# Design review: a minibinder for a putative pre-16S rRNA nuclease

This site on a putative pre-16S rRNA nuclease asks a binder to cover a largely helical patch of valine, leucine and isoleucine side chains while accommodating the charged and polar groups among them. Burying hydrocarbon is generally favorable, but a polar group stripped of water needs a replacement partner. All structures and binding outcomes here come from computation rather than measurement.

Target sequence: MRALALDLGSKRIGVAVSDSDGRVATPITTIHRSGNRARDHRAVADLVAEWEAEIVVVGLPLSLDGSVGKAAKRALAEVRNLGATLSVPVETYDERLTTVTAERVLVEQQLDGRARRQVVDQVAASIILQAWLDHRANTPPGDTPPDDSSGPMTAVDASDG

Starting binder, 64 residues: PPPSPEEWREFYRQLFRTVVSALRRASSEEEMSRAVRRFLRVQSRAVREGRPPSEEAIRRRIYQ

The predicted pose of the binder on its target:
């Protein structure tokens, strides 16, 4: 299963894609926000079609303590719009599981130059996607552990039935 | 034994930090491209082997 991941930033959207086997994530491009969200989402839909992605994964930038801050609320709203626009399922993945959120905030303010920021966005999307692929590969079908896409709900362990 | 989810999280943290540091030091598009290629090699190797390398190995493979 081929998956496409998005790292939704305020100025840019980092994009990564898995190989056809769904094992390895690769950074592919950066979408520059046009100021028109519908146009940006059409660019995402074009990439989904080009790469024949079967699912879109969006990194969810929770605060380090797990709370849903302004960035996470904006990302969730955009995910709903993407879900209405795209012809494939859209999932979220808790970025704290990859620590990308914390590192991204610290380094984005320190990076010099648009080219470096674009590459970091793509790398972040690739790490998020790789973590999601690894989690999915280690999860039995039909018994998916919570990935915290809707908050911290992993406290109660169920049998792997 | 397979690495724990915490070990994978630490690997992704170390990998991301190291790549960003290499990108910050890069003085050309070629150096940035090299850092990305090395990132891909480290990540794909860890996935194929089913275990993350040490922090020292990550730094060696990204910087050299």
């Amino acid at each position: 299963m081929r998956a496409l991941a998005l790292d939704l930033g305020s100025k840019r959207i980092g994009v990564a894609v898995s190989d056809s086997d769904g094992r390895v994530a690769t950074p592919i491009t950066t979408i520059h926000r046009s100021g028109n969200r519908a146009r940006d989402h059409r660019a995402v839909a074009d990439l989904v079609a080009e790469w024949e992605a079967e699912i879109v994964v969006v990194g969810l930038p929770l605060s380090l303590d797990g709370s849903v801050g302004k960035a996470a609320k904006r990302a969730l709203a955009e995910v709903r719009n993407l879900g209405a626009t795209l012809s494939v399922p859209v999932e979220t993945y808790d970025e704290r599981l990859t620590t990308v959120t914390a590192e991204r905030v610290l380094v984005e303010q320190q990076l010099d130059g648009r080219a470096r920021r674009q590459v970091v966005d793509q790398v972040a999307a690739s790490i998020i996607l790789q973590a999601w692929l690894d989690h999915r590969a280690n999860t039995p079908p039909g018994d998916t552990p919570p990935d915290d896409s809707s908050g911290p709900m992993t406290a109660v362990d169920a049998s792997d039935g | 034994p397979p690495p724990s989810p915490e070990e994978w999280r630490e690997f992704y943290r170390q990998l991301f930090r190291t790549v960003v540091s290499a990108l910050r030091r890069a003085s050309s598009e070629e150096e940035m491209s090299r850092a990305v290629r090395r990132f891909l090699r480290v990540q794909s190797r860890a996935v194929r082997e089913g275990r993350p390398p040490s922090e020292e190995a990550i730094r060696r493979r990204i910087y050299q």

In the starting model, binder helix 1 lays Tyr12, Phe16, Val20 and Leu23 along a surface that includes target Val107, Val119, Val120 and Ile127. Binder helix 2 rests Phe39 against target Val123 and Ile127 and also covers the segment from Arg23 to Pro27. Each variant is compared with the current lead, initially this design.

1. Changing valine 20 to glutamate and arginine 24 to tyrosine is predicted to be very harmful. In the current lead, these helix 1 residues meet target Val107 and Val120, and Gln110 and Leu111, respectively. The variant has no reliable pose. A carboxylate among valines is a plausible cost, as is losing the arginine's hydrogen bond to Gln110, but the effects cannot be separated.

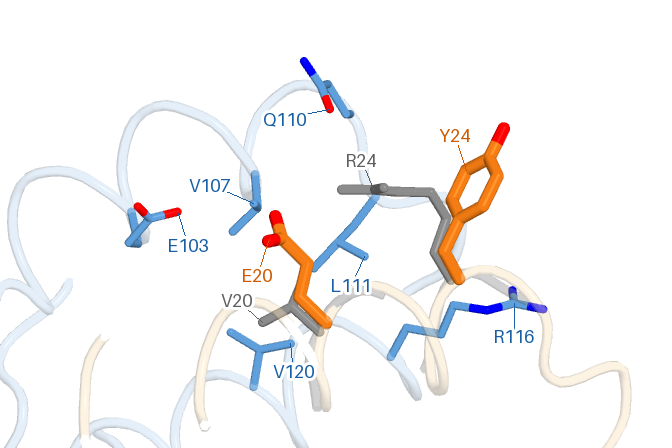
Valine 20 to glutamate and arginine 24 to tyrosine, overlaid on the earlier pose, with old side chains gray, new ones orange and target residues, including Val107, Gln110 and Val120, blue. Dashes in these pictures mark polar contacts in a single prediction; the description keeps to bonds found in a majority of the models.

2. With tyrosine 12 to glutamine and phenylalanine 39 to serine, predicted binding is weaker, and the current lead stands. Both original rings, one from each interface helix, touch target Ile127, and the tyrosine also hydrogen bonds to Asp134. The variant cannot be placed with confidence; presumably its smaller polar side chains leave nonpolar surface uncovered.

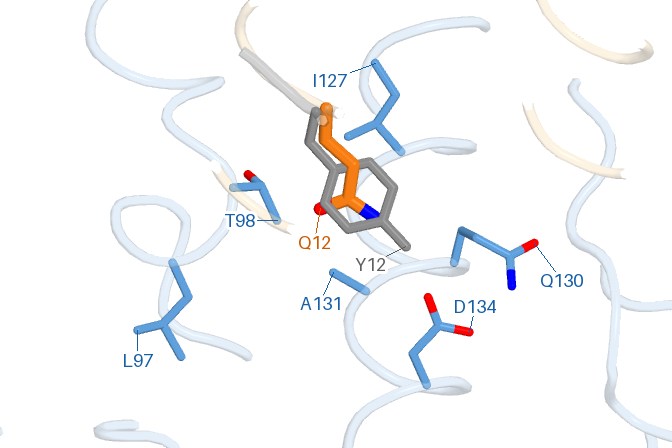
Tyrosine 12 to glutamine, overlaid on the earlier pose near target Ile127, Gln130 and Asp134.

3. Leucine 40 to threonine is favored by the calculation and enters the current lead. On helix 2, leucine touches target Thr26 and Pro27, whereas threonine touches only Thr26. A shorter, partly polar side chain may sit more comfortably against this strand, although the contacts alone do not explain the gain.

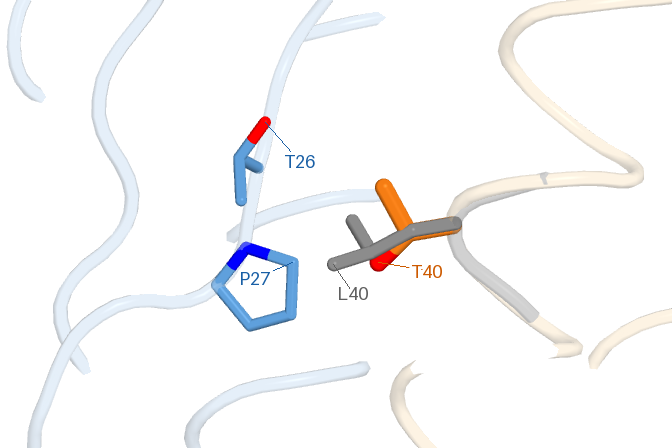
Leucine 40 to threonine beside target Thr26 and Pro27, with the old binder overlaid on the new pose.

4. Phenylalanine 16 to leucine is predicted to be harmless, but brings no gain and is not kept. The helix 1 ring reaches target Glu103, Val107, Val120, Val123 and Ile127, while leucine retains only Glu103 and Ile127. The contacts do not account for this tolerance; perhaps leucine supplies enough hydrophobic bulk.

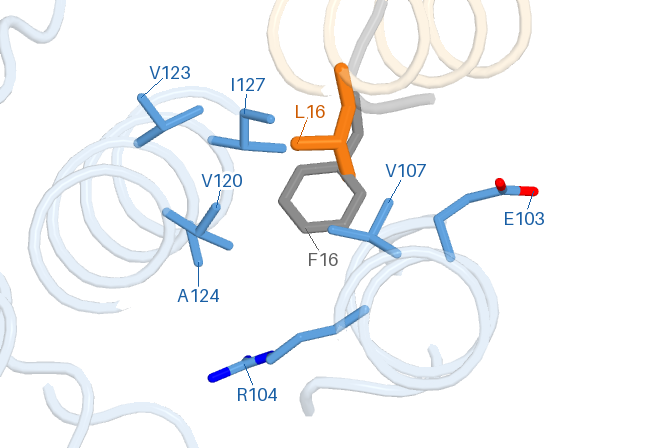
Phenylalanine 16 to leucine among target Glu103, Val107, Val120, Val123 and Ile127.

5. Serine 44 to alanine together with tyrosine 63 to phenylalanine gives stronger predicted binding, and both are carried forward. On helix 2, serine only grazes target Val24, whereas alanine settles against it, a sensible pairing of nonpolar groups. Binder position 63, on helix 3, has no consistent target contact in either form. Alanine is the likelier contributor, but is not tested alone.

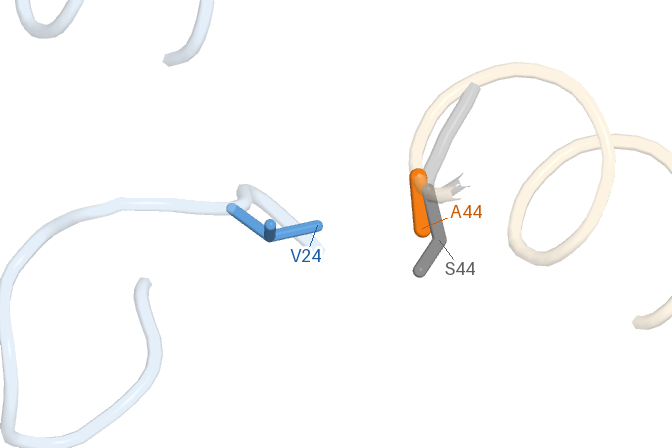
Serine 44 to alanine beside target Val24.

6. Valine 19 to threonine leaves predicted binding about the same, so the current lead keeps valine. The similarly shaped threonine makes fuller contact from helix 1 with target Val123. Elsewhere, binder Arg9 gains contact with target Thr99 and binder Arg24 loses its packing against Gln110, changes that may offset each other.

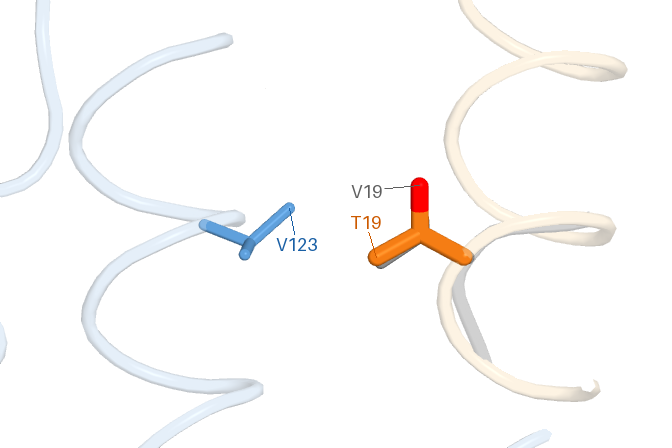
Valine 19 to threonine beside target Val123.

7. The pairing of phenylalanine 11 to tyrosine with threonine 18 to isoleucine is predicted to be helpful, and both join the current lead. Neither helix 1 position touches the target consistently, before or after. However, binder Tyr12 gains packing against target Ile127 and Ala131, and binder Phe16 against Val100. This suggests an indirect effect on how the helix sits, attributable to either substitution or both.

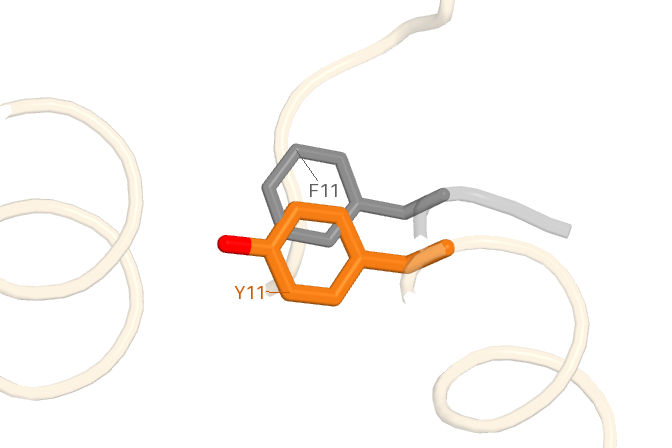
Phenylalanine 11 to tyrosine, with no target residue near enough to be drawn.

8. Leucine 23 to tyrosine is strongly disfavored by the calculation. Near the end of helix 1, leucine nestles against target Val119 and Val120 and shares a backbone hydrogen bond with Arg116. No dependable pose emerges with tyrosine. Its long, rigid ring probably fits poorly in the space that leucine occupies.

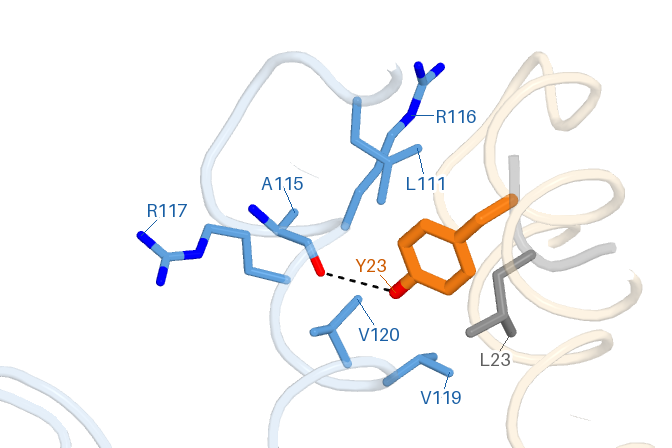
Leucine 23 to tyrosine near target Leu111, Arg116, Val119 and Val120.

9. Combining leucine 23 to tryptophan with methionine 32 to valine makes predicted binding much weaker. In the current lead, the leucine covers target Val119 and Val120, while the methionine reaches from helix 2 to Arg116. The variant's placement is uncertain. The outcome fits a limit on aromatic bulk at position 23, though shortening the methionine may also matter.

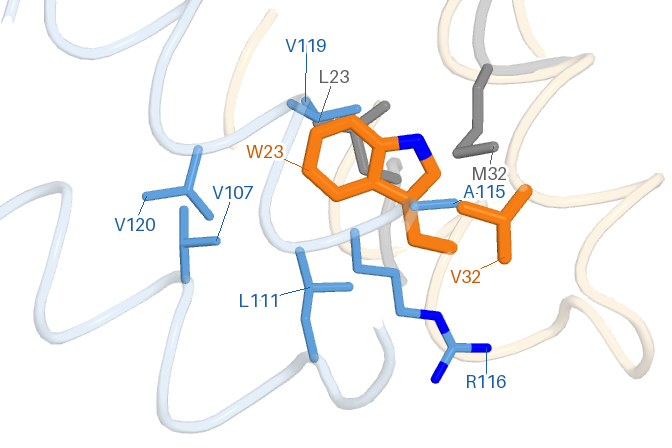
Leucine 23 to tryptophan and methionine 32 to valine near target Ala115, Arg116, Val119 and Val120.

10. Valine 36 to phenylalanine plus valine 47 to isoleucine is predicted to be very harmful. On helix 2, binder Val36 rests on target Pro27, and binder Val47 just brushes Arg23, Val24 and Gln130. Both replacements add volume, and the complex is no longer modelled reliably. Crowding is a reasonable guess, although its source is unresolved.

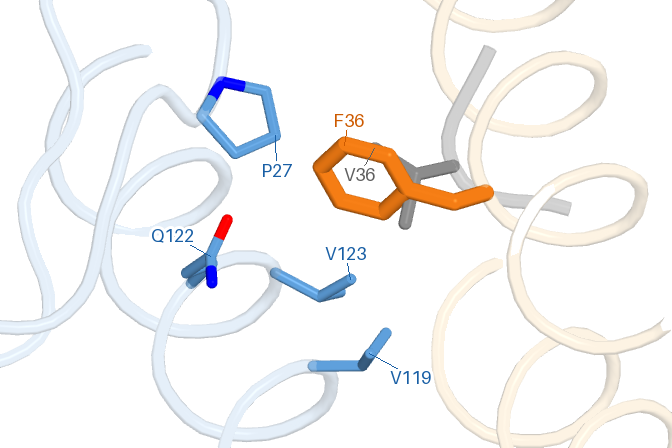
Valine 36 to phenylalanine near target Pro27, Val119, Gln122 and Val123.

11. For tyrosine 12 to phenylalanine with alanine 26 to glutamate, predicted binding is much weaker. The ring still meets target Ile127 and Ala131, but without its hydroxyl it loses the hydrogen bond to Asp134. Binder loop residue 26 keeps its backbone hydrogen bond with target Arg116, while binder Phe16, Leu23 and Ala44 each lose some packing. The missing hydroxyl, the added charge or both could be responsible.

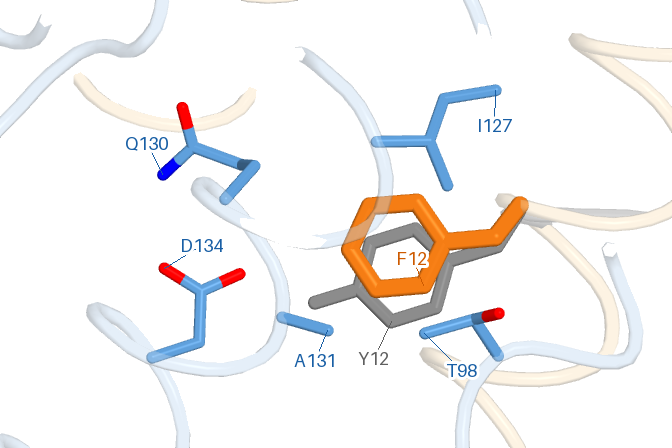
Tyrosine 12 to phenylalanine near target Ile127, Gln130, Ala131 and Asp134.

12. Arginine 17 to tyrosine and valine 19 to asparagine are together strongly disfavored by the calculation. In the current lead, these helix 1 residues supply a salt bridge to target Glu103 and packing against Val123, respectively. The variant lacks a trustworthy pose, but either substitution could be costly: tyrosine has no positive charge, and asparagine's amide is a poor partner for valine.

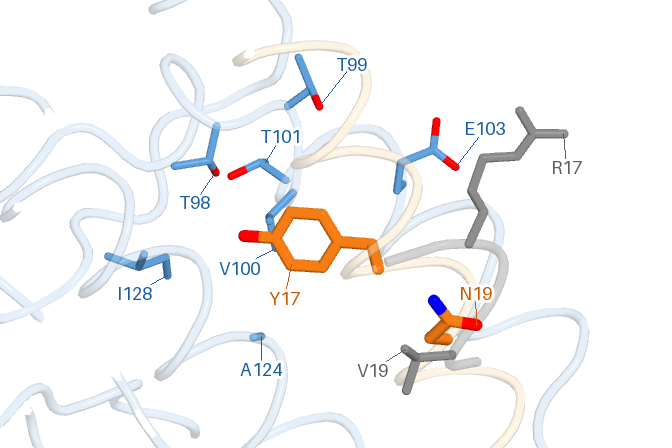
Arginine 17 to tyrosine and valine 19 to asparagine, overlaid on the earlier pose with target Val100, Glu103 and Ala124.

13. Changing tyrosine 12 to alanine and arginine 13 to glutamine is predicted to be harmful. Alanine scarcely reaches target Thr98 and Ile127 and loses the hydrogen bond to Asp134. Glutamine touches target Thr99 in place of the arginine's salt bridge to Glu103. Helix 1 thus gives up ring packing and links to acidic residues, any of which may explain the decline.

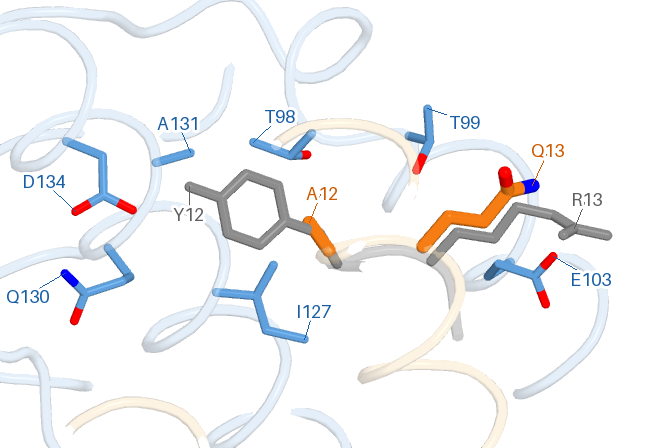
Tyrosine 12 to alanine and arginine 13 to glutamine near target Thr99, Glu103, Ile127 and Asp134.

14. Valine 36 to isoleucine with alanine 44 to phenylalanine yields much weaker predicted binding. Binder residue 36 shifts its contact from target Pro27 to Val119, residue 44 stays against Val24, and binder Leu23 loses touch with Val120. Extra bulk on helix 2 may disturb the fit of the neighboring helix as well.

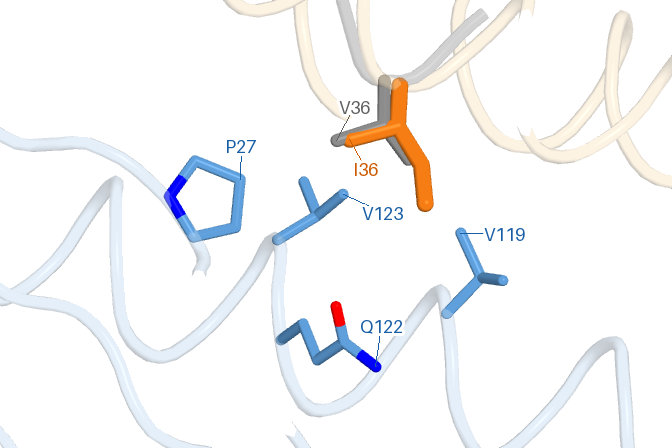
Valine 36 to isoleucine near target Pro27, Val119, Gln122 and Val123.

15. Valine 19 to threonine, now in a binder carrying Tyr11 and Ile18, is predicted to be helpful and becomes part of the current lead. Both side chains lie against target Val123, so the contacts offer no explanation. The same substitution is neutral in variant 6, suggesting that its value depends on the surrounding sequence.

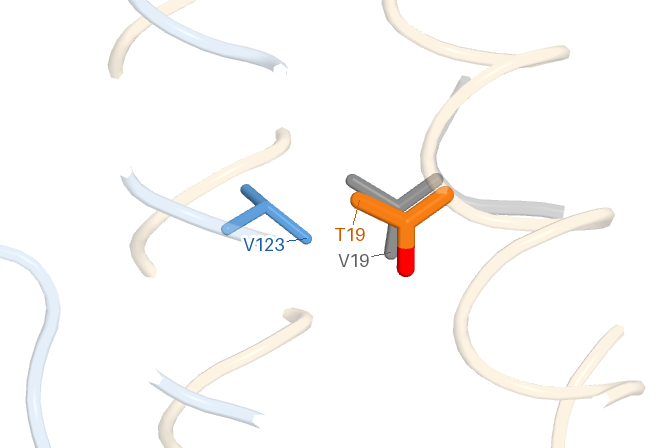
Valine 19 to threonine next to target Val123.

16. Arginine 9 to lysine combined with arginine 24 to tryptophan is strongly disfavored by the calculation. Early in helix 1, residue 9 trades target Leu97 for Thr99. Tryptophan still touches target Gln110 and Leu111 and adds a backbone hydrogen bond with Arg116, but lacks the arginine's hydrogen bond to Gln110. Either loss may matter, as may the removal of a positive charge.

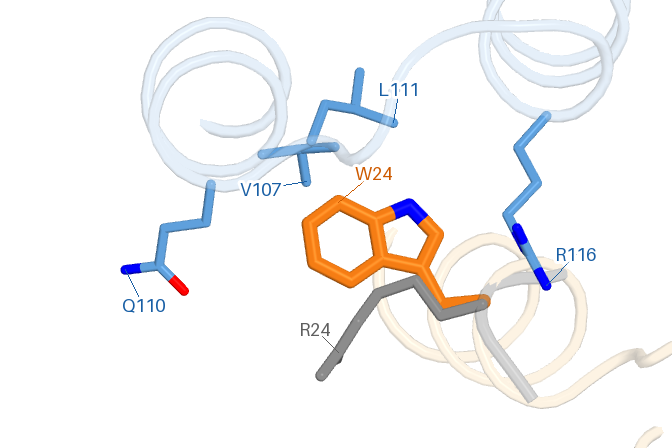
Arginine 24 to tryptophan near target Val107, Gln110, Leu111 and Arg116.

17. Threonine 40 to alanine is predicted to be very harmful. Threonine rests against target Thr26, whereas alanine makes no lasting target contact. Binder Val47 gains packing against target Gln130, but binder Arg24 loses Leu111. Taken with variant 3, this suggests that position 40 needs intermediate size, and perhaps a hydroxyl.

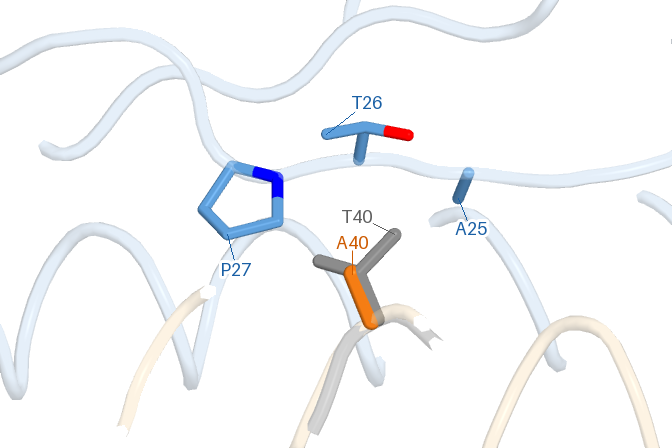
Threonine 40 to alanine beside target Ala25, Thr26 and Pro27.

18. With alanine 44 to leucine, predicted binding is much weaker. Leucine still touches target Val24, but binder Gln43 loses its hydrogen bond to the backbone of target Ala25, and binder Val47 loses contact with Arg23. The larger side chain probably props helix 2 away from this segment, a reading that also fits variant 14.

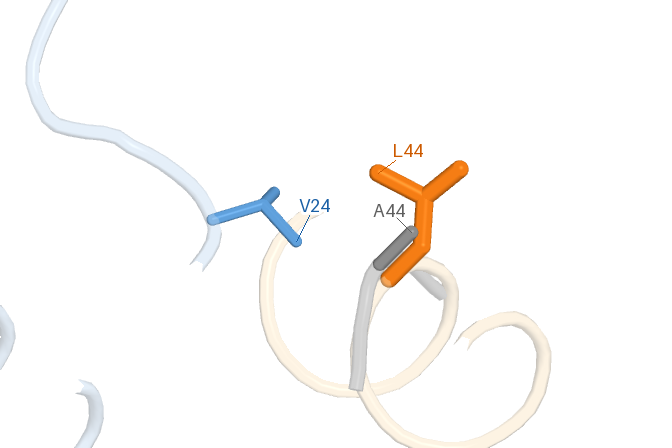
Alanine 44 to leucine beside target Val24.

The best design overall is variant 15, with a confidently modelled interface and much stronger predicted binding than the start. It carries phenylalanine 11 to tyrosine, threonine 18 to isoleucine, valine 19 to threonine, leucine 40 to threonine, serine 44 to alanine and tyrosine 63 to phenylalanine.

Final binder: PPPSPEEWREYYRQLFRITVSALRRASSEEEMSRAVRRFTRVQARAVREGRPPSEEAIRRRIFQ

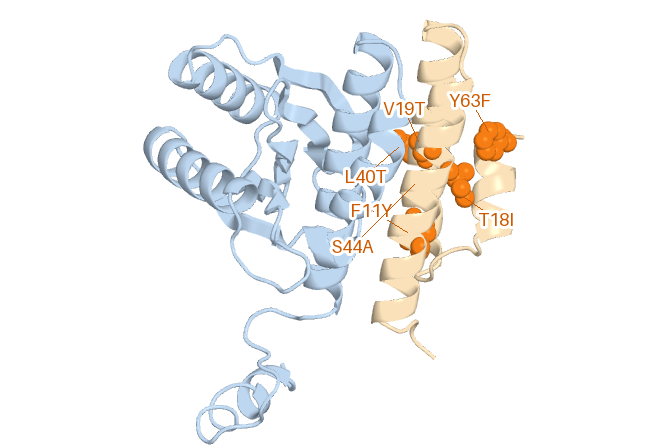
The whole final complex, with the target pale blue, the binder pale orange and side chains that differ from the start shown as orange spheres.

The predictions favor a hydrophobic center, with binder Phe16, Val20, Leu23 and Phe39 covering target Val107, Val119, Val120, Val123 and Ile127. Leucine is tolerated at position 16, and threonine equals or betters valine at 19. Around this center, the favored design pairs binder Tyr12 with target Asp134, Arg13 and Arg17 with Glu103, Arg24 with Gln110, and Gln43 with the Ala25 backbone. Support for these polar partners comes from modelled contacts and paired substitutions, so their individual worth is uncertain.

On binder helix 2, the predictions favor compact side chains: threonine at 40 against target Thr26, alanine at 44 against Val24, and probably valine at 36 against Pro27. They disfavor aromatic bulk at binder position 23, large side chains at 44 and trimming position 40 to alanine. More tentatively, they argue against putting a charge at position 20 or removing the partners of the target's acidic residues.